# Changes to an antibody Fv against a Paenibacillus carrier domain-containing protein

The target was a carrier domain-containing protein from Paenibacillus.

Target sequence, possibly a single domain: MTNTSIDSIYNQVVHVIGKIVKKSPENIVDDHQLIEDLGLDSLLFLDLLAELEAKFGFELSIDDFDPEYFHSVHSTVAFVKDRVQA

Starting Fv, numbered sequentially along each chain: VH: EVQLVESGGGLVQPGGSLRLSCAASGFTFILHEIHWVRQAPGKGLEWVASIFAVLGATSYADSVKGRFTISADTSKNTAYLQMNSLRAEDTAVYYCARLGHDRKYGGGFLDYWGQGTLVTVSS VL: DIQMTQSPSSLSASVGDRVTITCRASQSIDNRVAWYQQKPGKAPKLLIYSDSILQSGVPSRFSGSRSGTDFTLTISSLQPEDFATYYCQQKSRFTLTFGQGTKVEIK

All structures and all gains or losses in binding were predicted by computation, and none was checked by experiment.

## Heavy L55S and heavy H101N

The first mutant combined heavy L55S and H101N, and its modelled interaction was much weaker than that of the starting design. L55, in CDR-H2, had rested against target I35 and F45, while H101, in CDR-H3, had hydrogen-bonded to target S42 and touched L46. The mutant could not be placed reliably on the target. Smaller polar side chains may have covered these nonpolar residues poorly, but the two effects could not be separated.

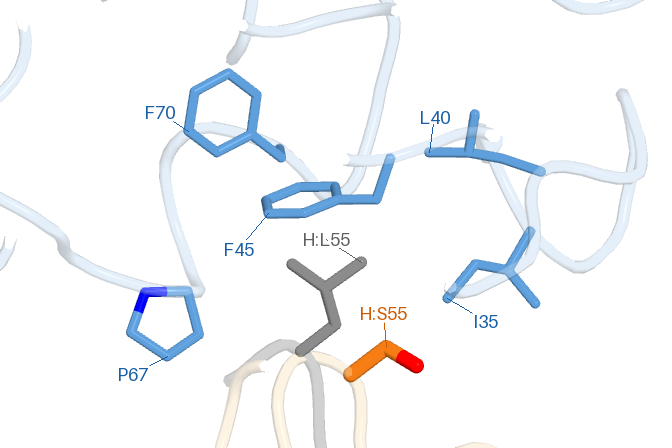
Heavy L55S near target I35, F45 and F70, with the old side chain in gray, the new one in orange and target residues in blue. These views use one predicted model apiece and draw its polar contacts as dashes; the text goes by what most predictions agree on, which may be fewer bonds.

## Heavy R103A and light R93T

Heavy R103A with light R93T left the modelled interaction about the same, and the starting design remained the running best. Heavy R103 had formed a salt bridge with target D47 and lain against L46, whereas alanine made no lasting contact. Light R93 had contacted target G39, and threonine only grazed G39, L40 and D41. Neither arginine appeared essential.

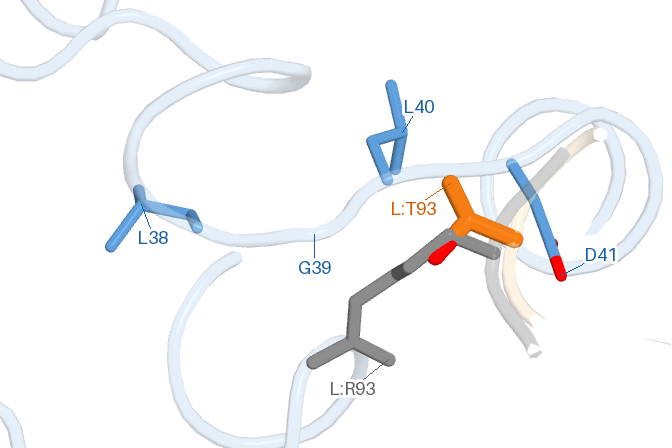
Light R93T beside target L38, G39, L40 and D41.

## Heavy F52Y and heavy R103Y

With heavy F52Y and R103Y, the modelled interaction got weaker. Heavy Y52 kept the contacts with target S42 and F45, and heavy Y103 stayed on target L46 but lost the salt bridge to D47. Losing that bridge had been tolerated in the previous mutant, so a poorly accommodated tyrosine at either position was a more plausible cause.

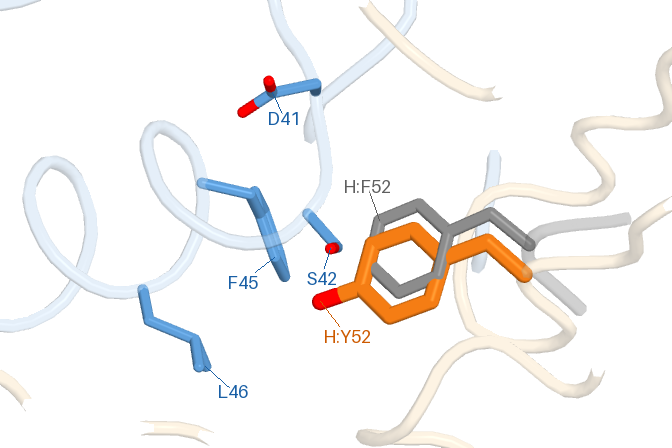
Heavy F52Y with target D41, S42, F45 and L46.

## Heavy G106K

Heavy G106K made little difference to the modelled interaction. The CDR-H3 glycine had brushed target L43, and lysine found no stable partner. Elsewhere, heavy L99 met target L43 and light R93 gained a hydrogen bond to the backbone of target L40, while heavy E33 lost its bond to the backbone of target S42. These shifts may have offset one another.

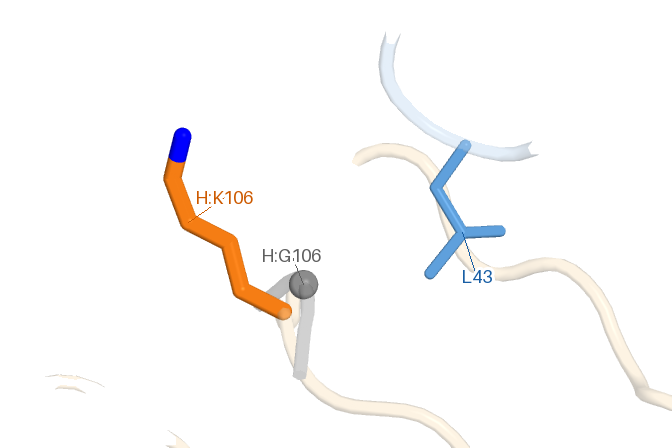
Heavy G106K near target L43.

## Heavy H32Y

After heavy H32Y, the modelled interaction was essentially unchanged. Neither histidine nor tyrosine engaged the target consistently from this CDR-H1 position, which probably explained why the exchange of rings mattered so little.

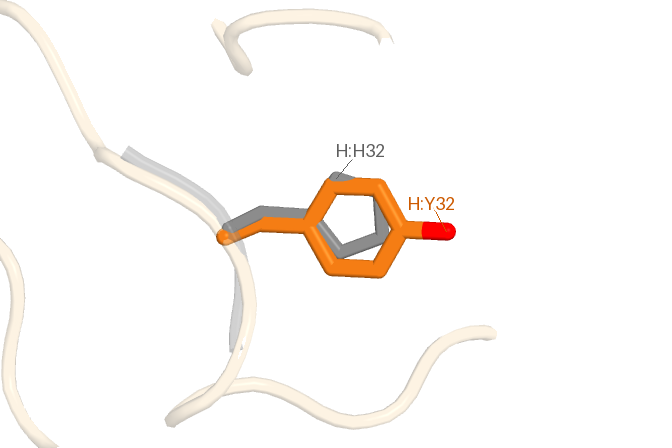
Heavy H32Y, with no target residue near enough to be drawn.

## Heavy F52V

Heavy F52V alone made the modelled interaction much weaker. The CDR-H2 phenylalanine had lain against target S42 and F45, and no dependable binding arrangement emerged with valine. Valine is hydrophobic but short and branched, so the position seemed to require the reach or flat face of the ring as well as nonpolar character.

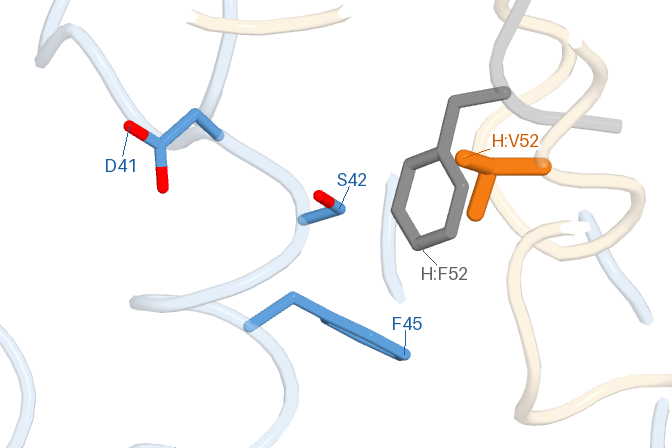
Heavy F52V beside target D41, S42 and F45.

## Heavy E33L and light R93N

Pairing heavy E33L with light R93N greatly weakened the modelled interaction. Heavy E33 had hydrogen-bonded to both the side chain and backbone of target S42, despite sitting near the like charge of target D41, and light R93 had touched target G39. The mutant's position on the target was uncertain. Leucine removes the repulsion but its side chain cannot hydrogen-bond, which was the likelier problem given the earlier tolerance of light R93T.

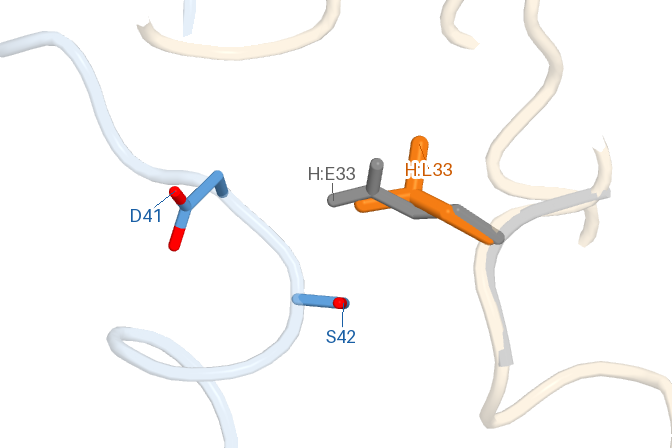
Heavy E33L, superimposed on the earlier design's pose, with target D41 and S42.

## Heavy L31A and heavy V54L

The mutant carrying heavy L31A and V54L had a modelled interaction similar to that of the running best. Heavy A31 gave up leucine's contact with target F65 and only skimmed S42 and L46. Heavy L54 retained valine's contacts with target F45 and F65. Heavy L55 also reached target F65, perhaps compensating, while heavy H101 left target L46.

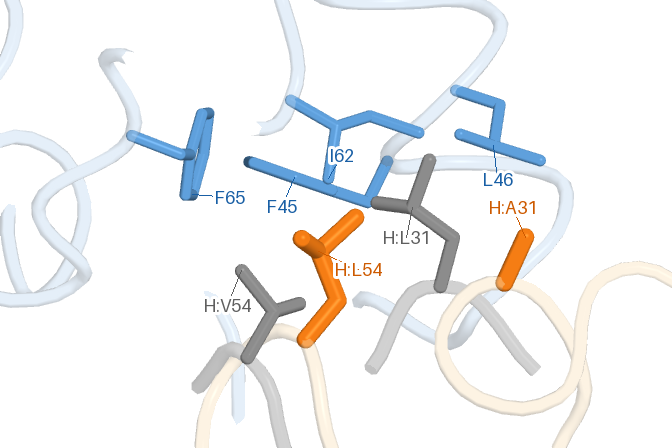
Heavy V54L and L31A with target F45, L46, I62 and F65.

## Heavy I34M

With heavy I34M, the modelled interaction got stronger, and this mutant became the running best. Neither residue made steady contact with the target, so the contacts did not explain the gain. This position usually points into the core of the heavy domain, and methionine might have adjusted how CDR-H1 presented its neighbour, heavy E33.

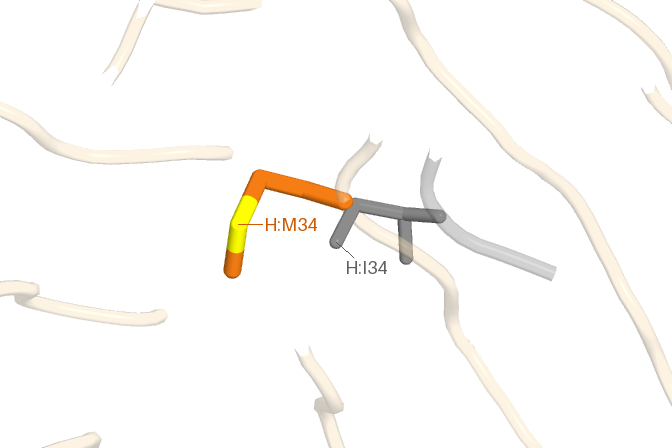
Heavy I34M, with no target residue within drawing range.

## Light F94R

Light F94R, made with heavy I34M in place, left the modelled interaction far weaker. The CDR-L3 phenylalanine had sat against target I35 and D41. Arginine instead formed a salt bridge with target E36, and light R93 gained a hydrogen bond to the backbone of target G39. These polar contacts apparently could not replace the close fit of an aromatic ring.

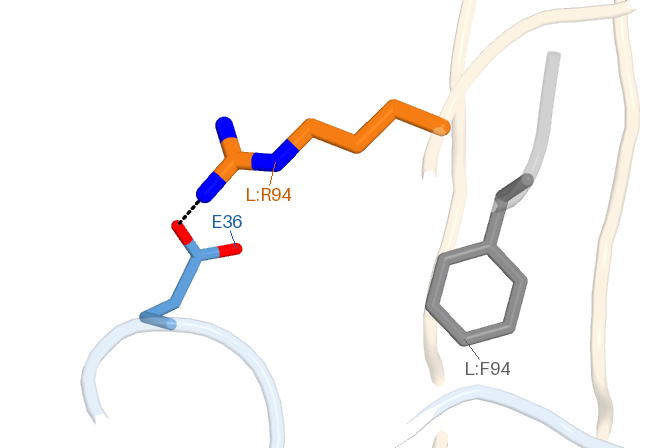
Light F94R and target E36, with the old binder superimposed on the new pose.

## Heavy L55Y and heavy G107N

Heavy L55Y and G107N together produced a much weaker modelled interaction. Heavy L55 had contacted target I35 and F45, and tyrosine added target L40, F70 and H71, with a hydrogen bond to the F70 backbone. Heavy N107 pressed against target L43, which glycine had only grazed, and hydrogen-bonded to D41. Heavy L31 also gained target F45. The added contacts did not account for the loss, although crowding or the burial of polar groups at either changed site might have contributed.

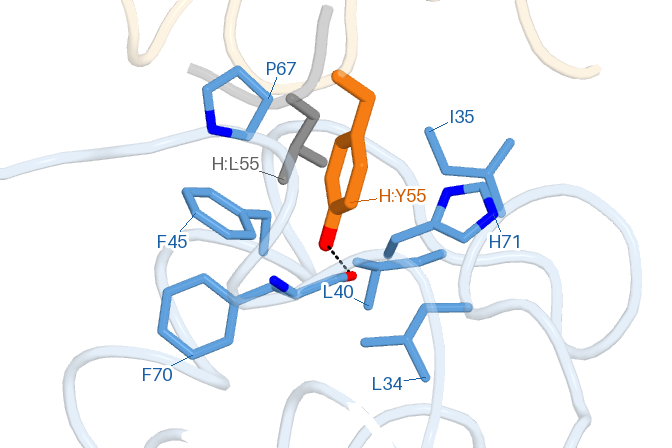
Heavy L55Y among target I35, L40, F45, F70 and H71.

## Light F94W

Light F94W strengthened the modelled interaction and joined heavy I34M in the running best. Tryptophan kept the contacts with target I35 and D41 and extended to S42, while light R93 gained a hydrogen bond to the backbone of target G39. Taken with the arginine result, this suggested that the site favored a broad aromatic surface.

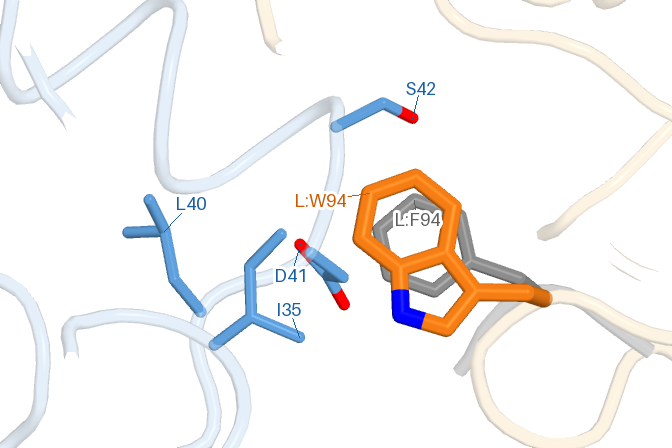
Light F94W with target I35, L40, D41 and S42.

## Heavy G100E and heavy K104R

When heavy G100E and K104R were added, the modelled interaction got stronger, and both were carried forward. Neither CDR-H3 position held a lasting target contact before or after. Heavy H101 regained a hydrogen bond to target S42 and lost contact with L46, and light R93 lost its bond to the target G39 backbone. An indirect effect on loop shape was plausible, but neither change could be credited alone.

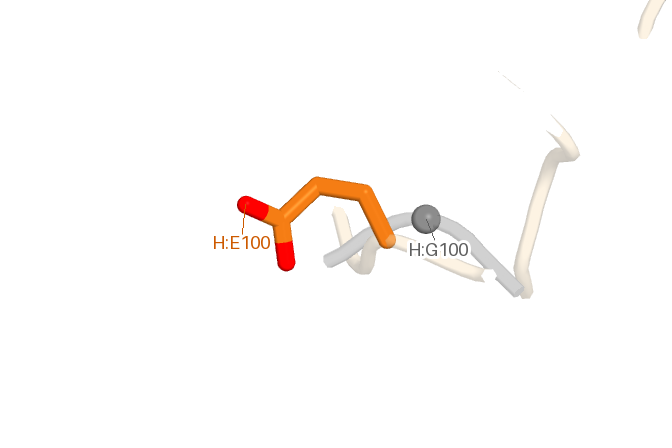
Heavy G100E, with no target residue close enough to appear.

## Heavy L31F

Heavy L31F gave about the same modelled interaction as the running best and was not kept. Leucine by now lay against target L46. Phenylalanine kept that contact and reached target L49 and L60, and heavy F52 also met target L46. As with alanine earlier, side-chain size at this position seemed to matter little.

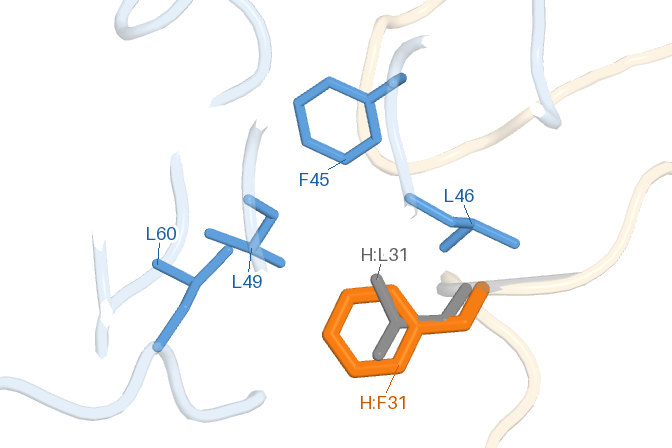
Heavy L31F near target F45, L46, L49 and L60.

## Heavy F52S

The single change heavy F52S sharply weakened the modelled interaction. Serine held neither of the ring's contacts with target S42 and F45. Heavy L55 also came away from target I35 and F70, heavy L31 moved from target L46 to F65, and heavy H101 settled against target S42. The phenylalanine therefore appeared to support the surrounding contacts as well as its own, consistent with the valine result.

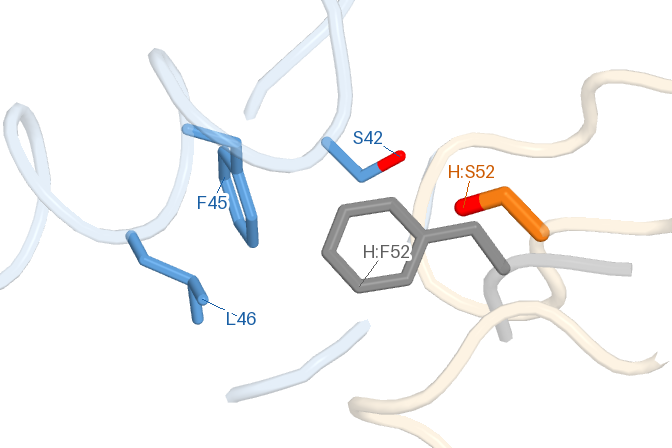
Heavy F52S beside target S42, F45 and L46.

## Heavy R103P and heavy G106R

With heavy R103P and G106R, the modelled interaction stayed roughly level, and neither was retained. Proline lost arginine's contact with target L46 and only brushed L43. Heavy R106, like the glycine before it, scarcely reached target L43. Both positions again appeared peripheral.

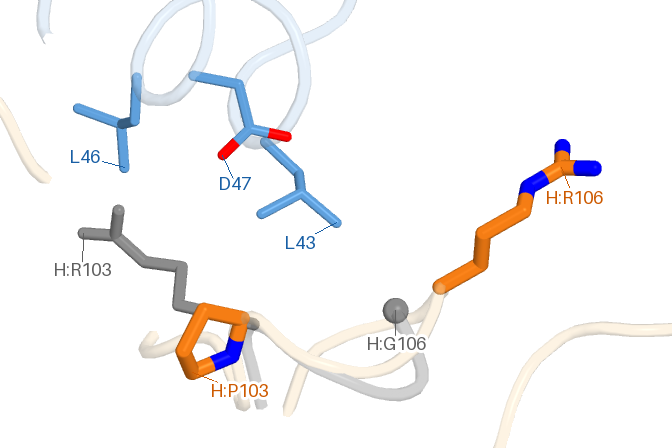
Heavy R103P and G106R with target L43, L46 and D47.

## Heavy E33H

Heavy E33H made the modelled interaction far weaker. Glutamate had contacted and hydrogen-bonded to target S42, and the histidine mutant yielded no trustworthy complex. Histidine can form hydrogen bonds too, so this result and the earlier one with leucine suggested a need for the particular geometry or charge of the carboxylate.

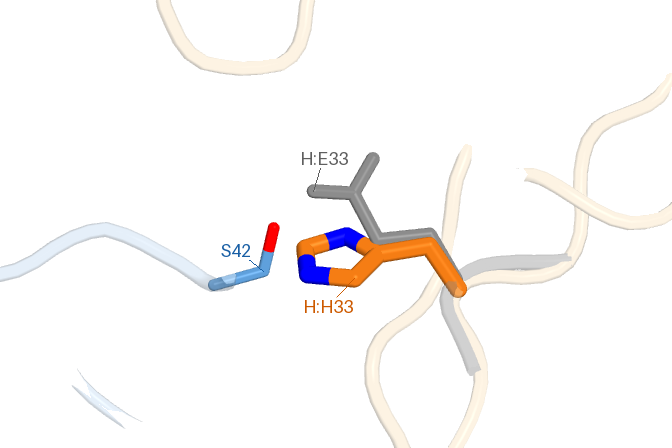
Heavy E33H, superimposed on the earlier design's pose, with target S42.

## The final design and what the predictions favor

The best design overall carried heavy I34M, G100E and K104R with light F94W. Its modelled interaction was much stronger than that of the starting design, and its interface was predicted with confidence.

Final Fv: VH: EVQLVESGGGLVQPGGSLRLSCAASGFTFILHEMHWVRQAPGKGLEWVASIFAVLGATSYADSVKGRFTISADTSKNTAYLQMNSLRAEDTAVYYCARLEHDRRYGGGFLDYWGQGTLVTVSS VL: DIQMTQSPSSLSASVGDRVTITCRASQSIDNRVAWYQQKPGKAPKLLIYSDSILQSGVPSRFSGSRSGTDFTLTISSLQPEDFATYYCQQKSRWTLTFGQGTKVEIK

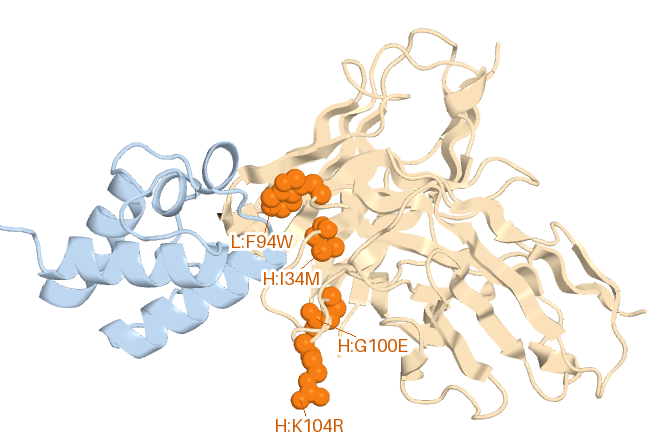
The final complex, with the target in pale blue, the binder in pale orange and side chains that differ from the start as orange spheres.

The predicted interface centred on target S42, which hydrogen-bonded to heavy E33 and H101 and was flanked by heavy F52 and light W94. Beside it, heavy F52, V54 and L55 covered target F45, with heavy L55 extending to target I35 and F70. Around this centre, heavy I30 and framework T74 met target F65, heavy L31 and R103 met target L46, and light R93 hydrogen-bonded to the backbone of target I35 and L40.

For this target, the predictions favor glutamate at heavy 33, phenylalanine at heavy 52 and a large aromatic residue, preferably tryptophan, at light 94. They also support keeping heavy L55 and H101, though these were only altered in pairs. Away from direct contact, they favor heavy M34 and the combination of heavy E100 and R104, while heavy 31, 32, 103 and 106 appear permissive. They argue against shrinking heavy F52, replacing the heavy E33 carboxylate, or trading the ring at light 94 for a salt bridge. Extra contacts alone are no assurance of stronger predicted binding, which appears to depend most on hydrogen bonds to target S42 and well-fitted nonpolar cover over target I35 and F45.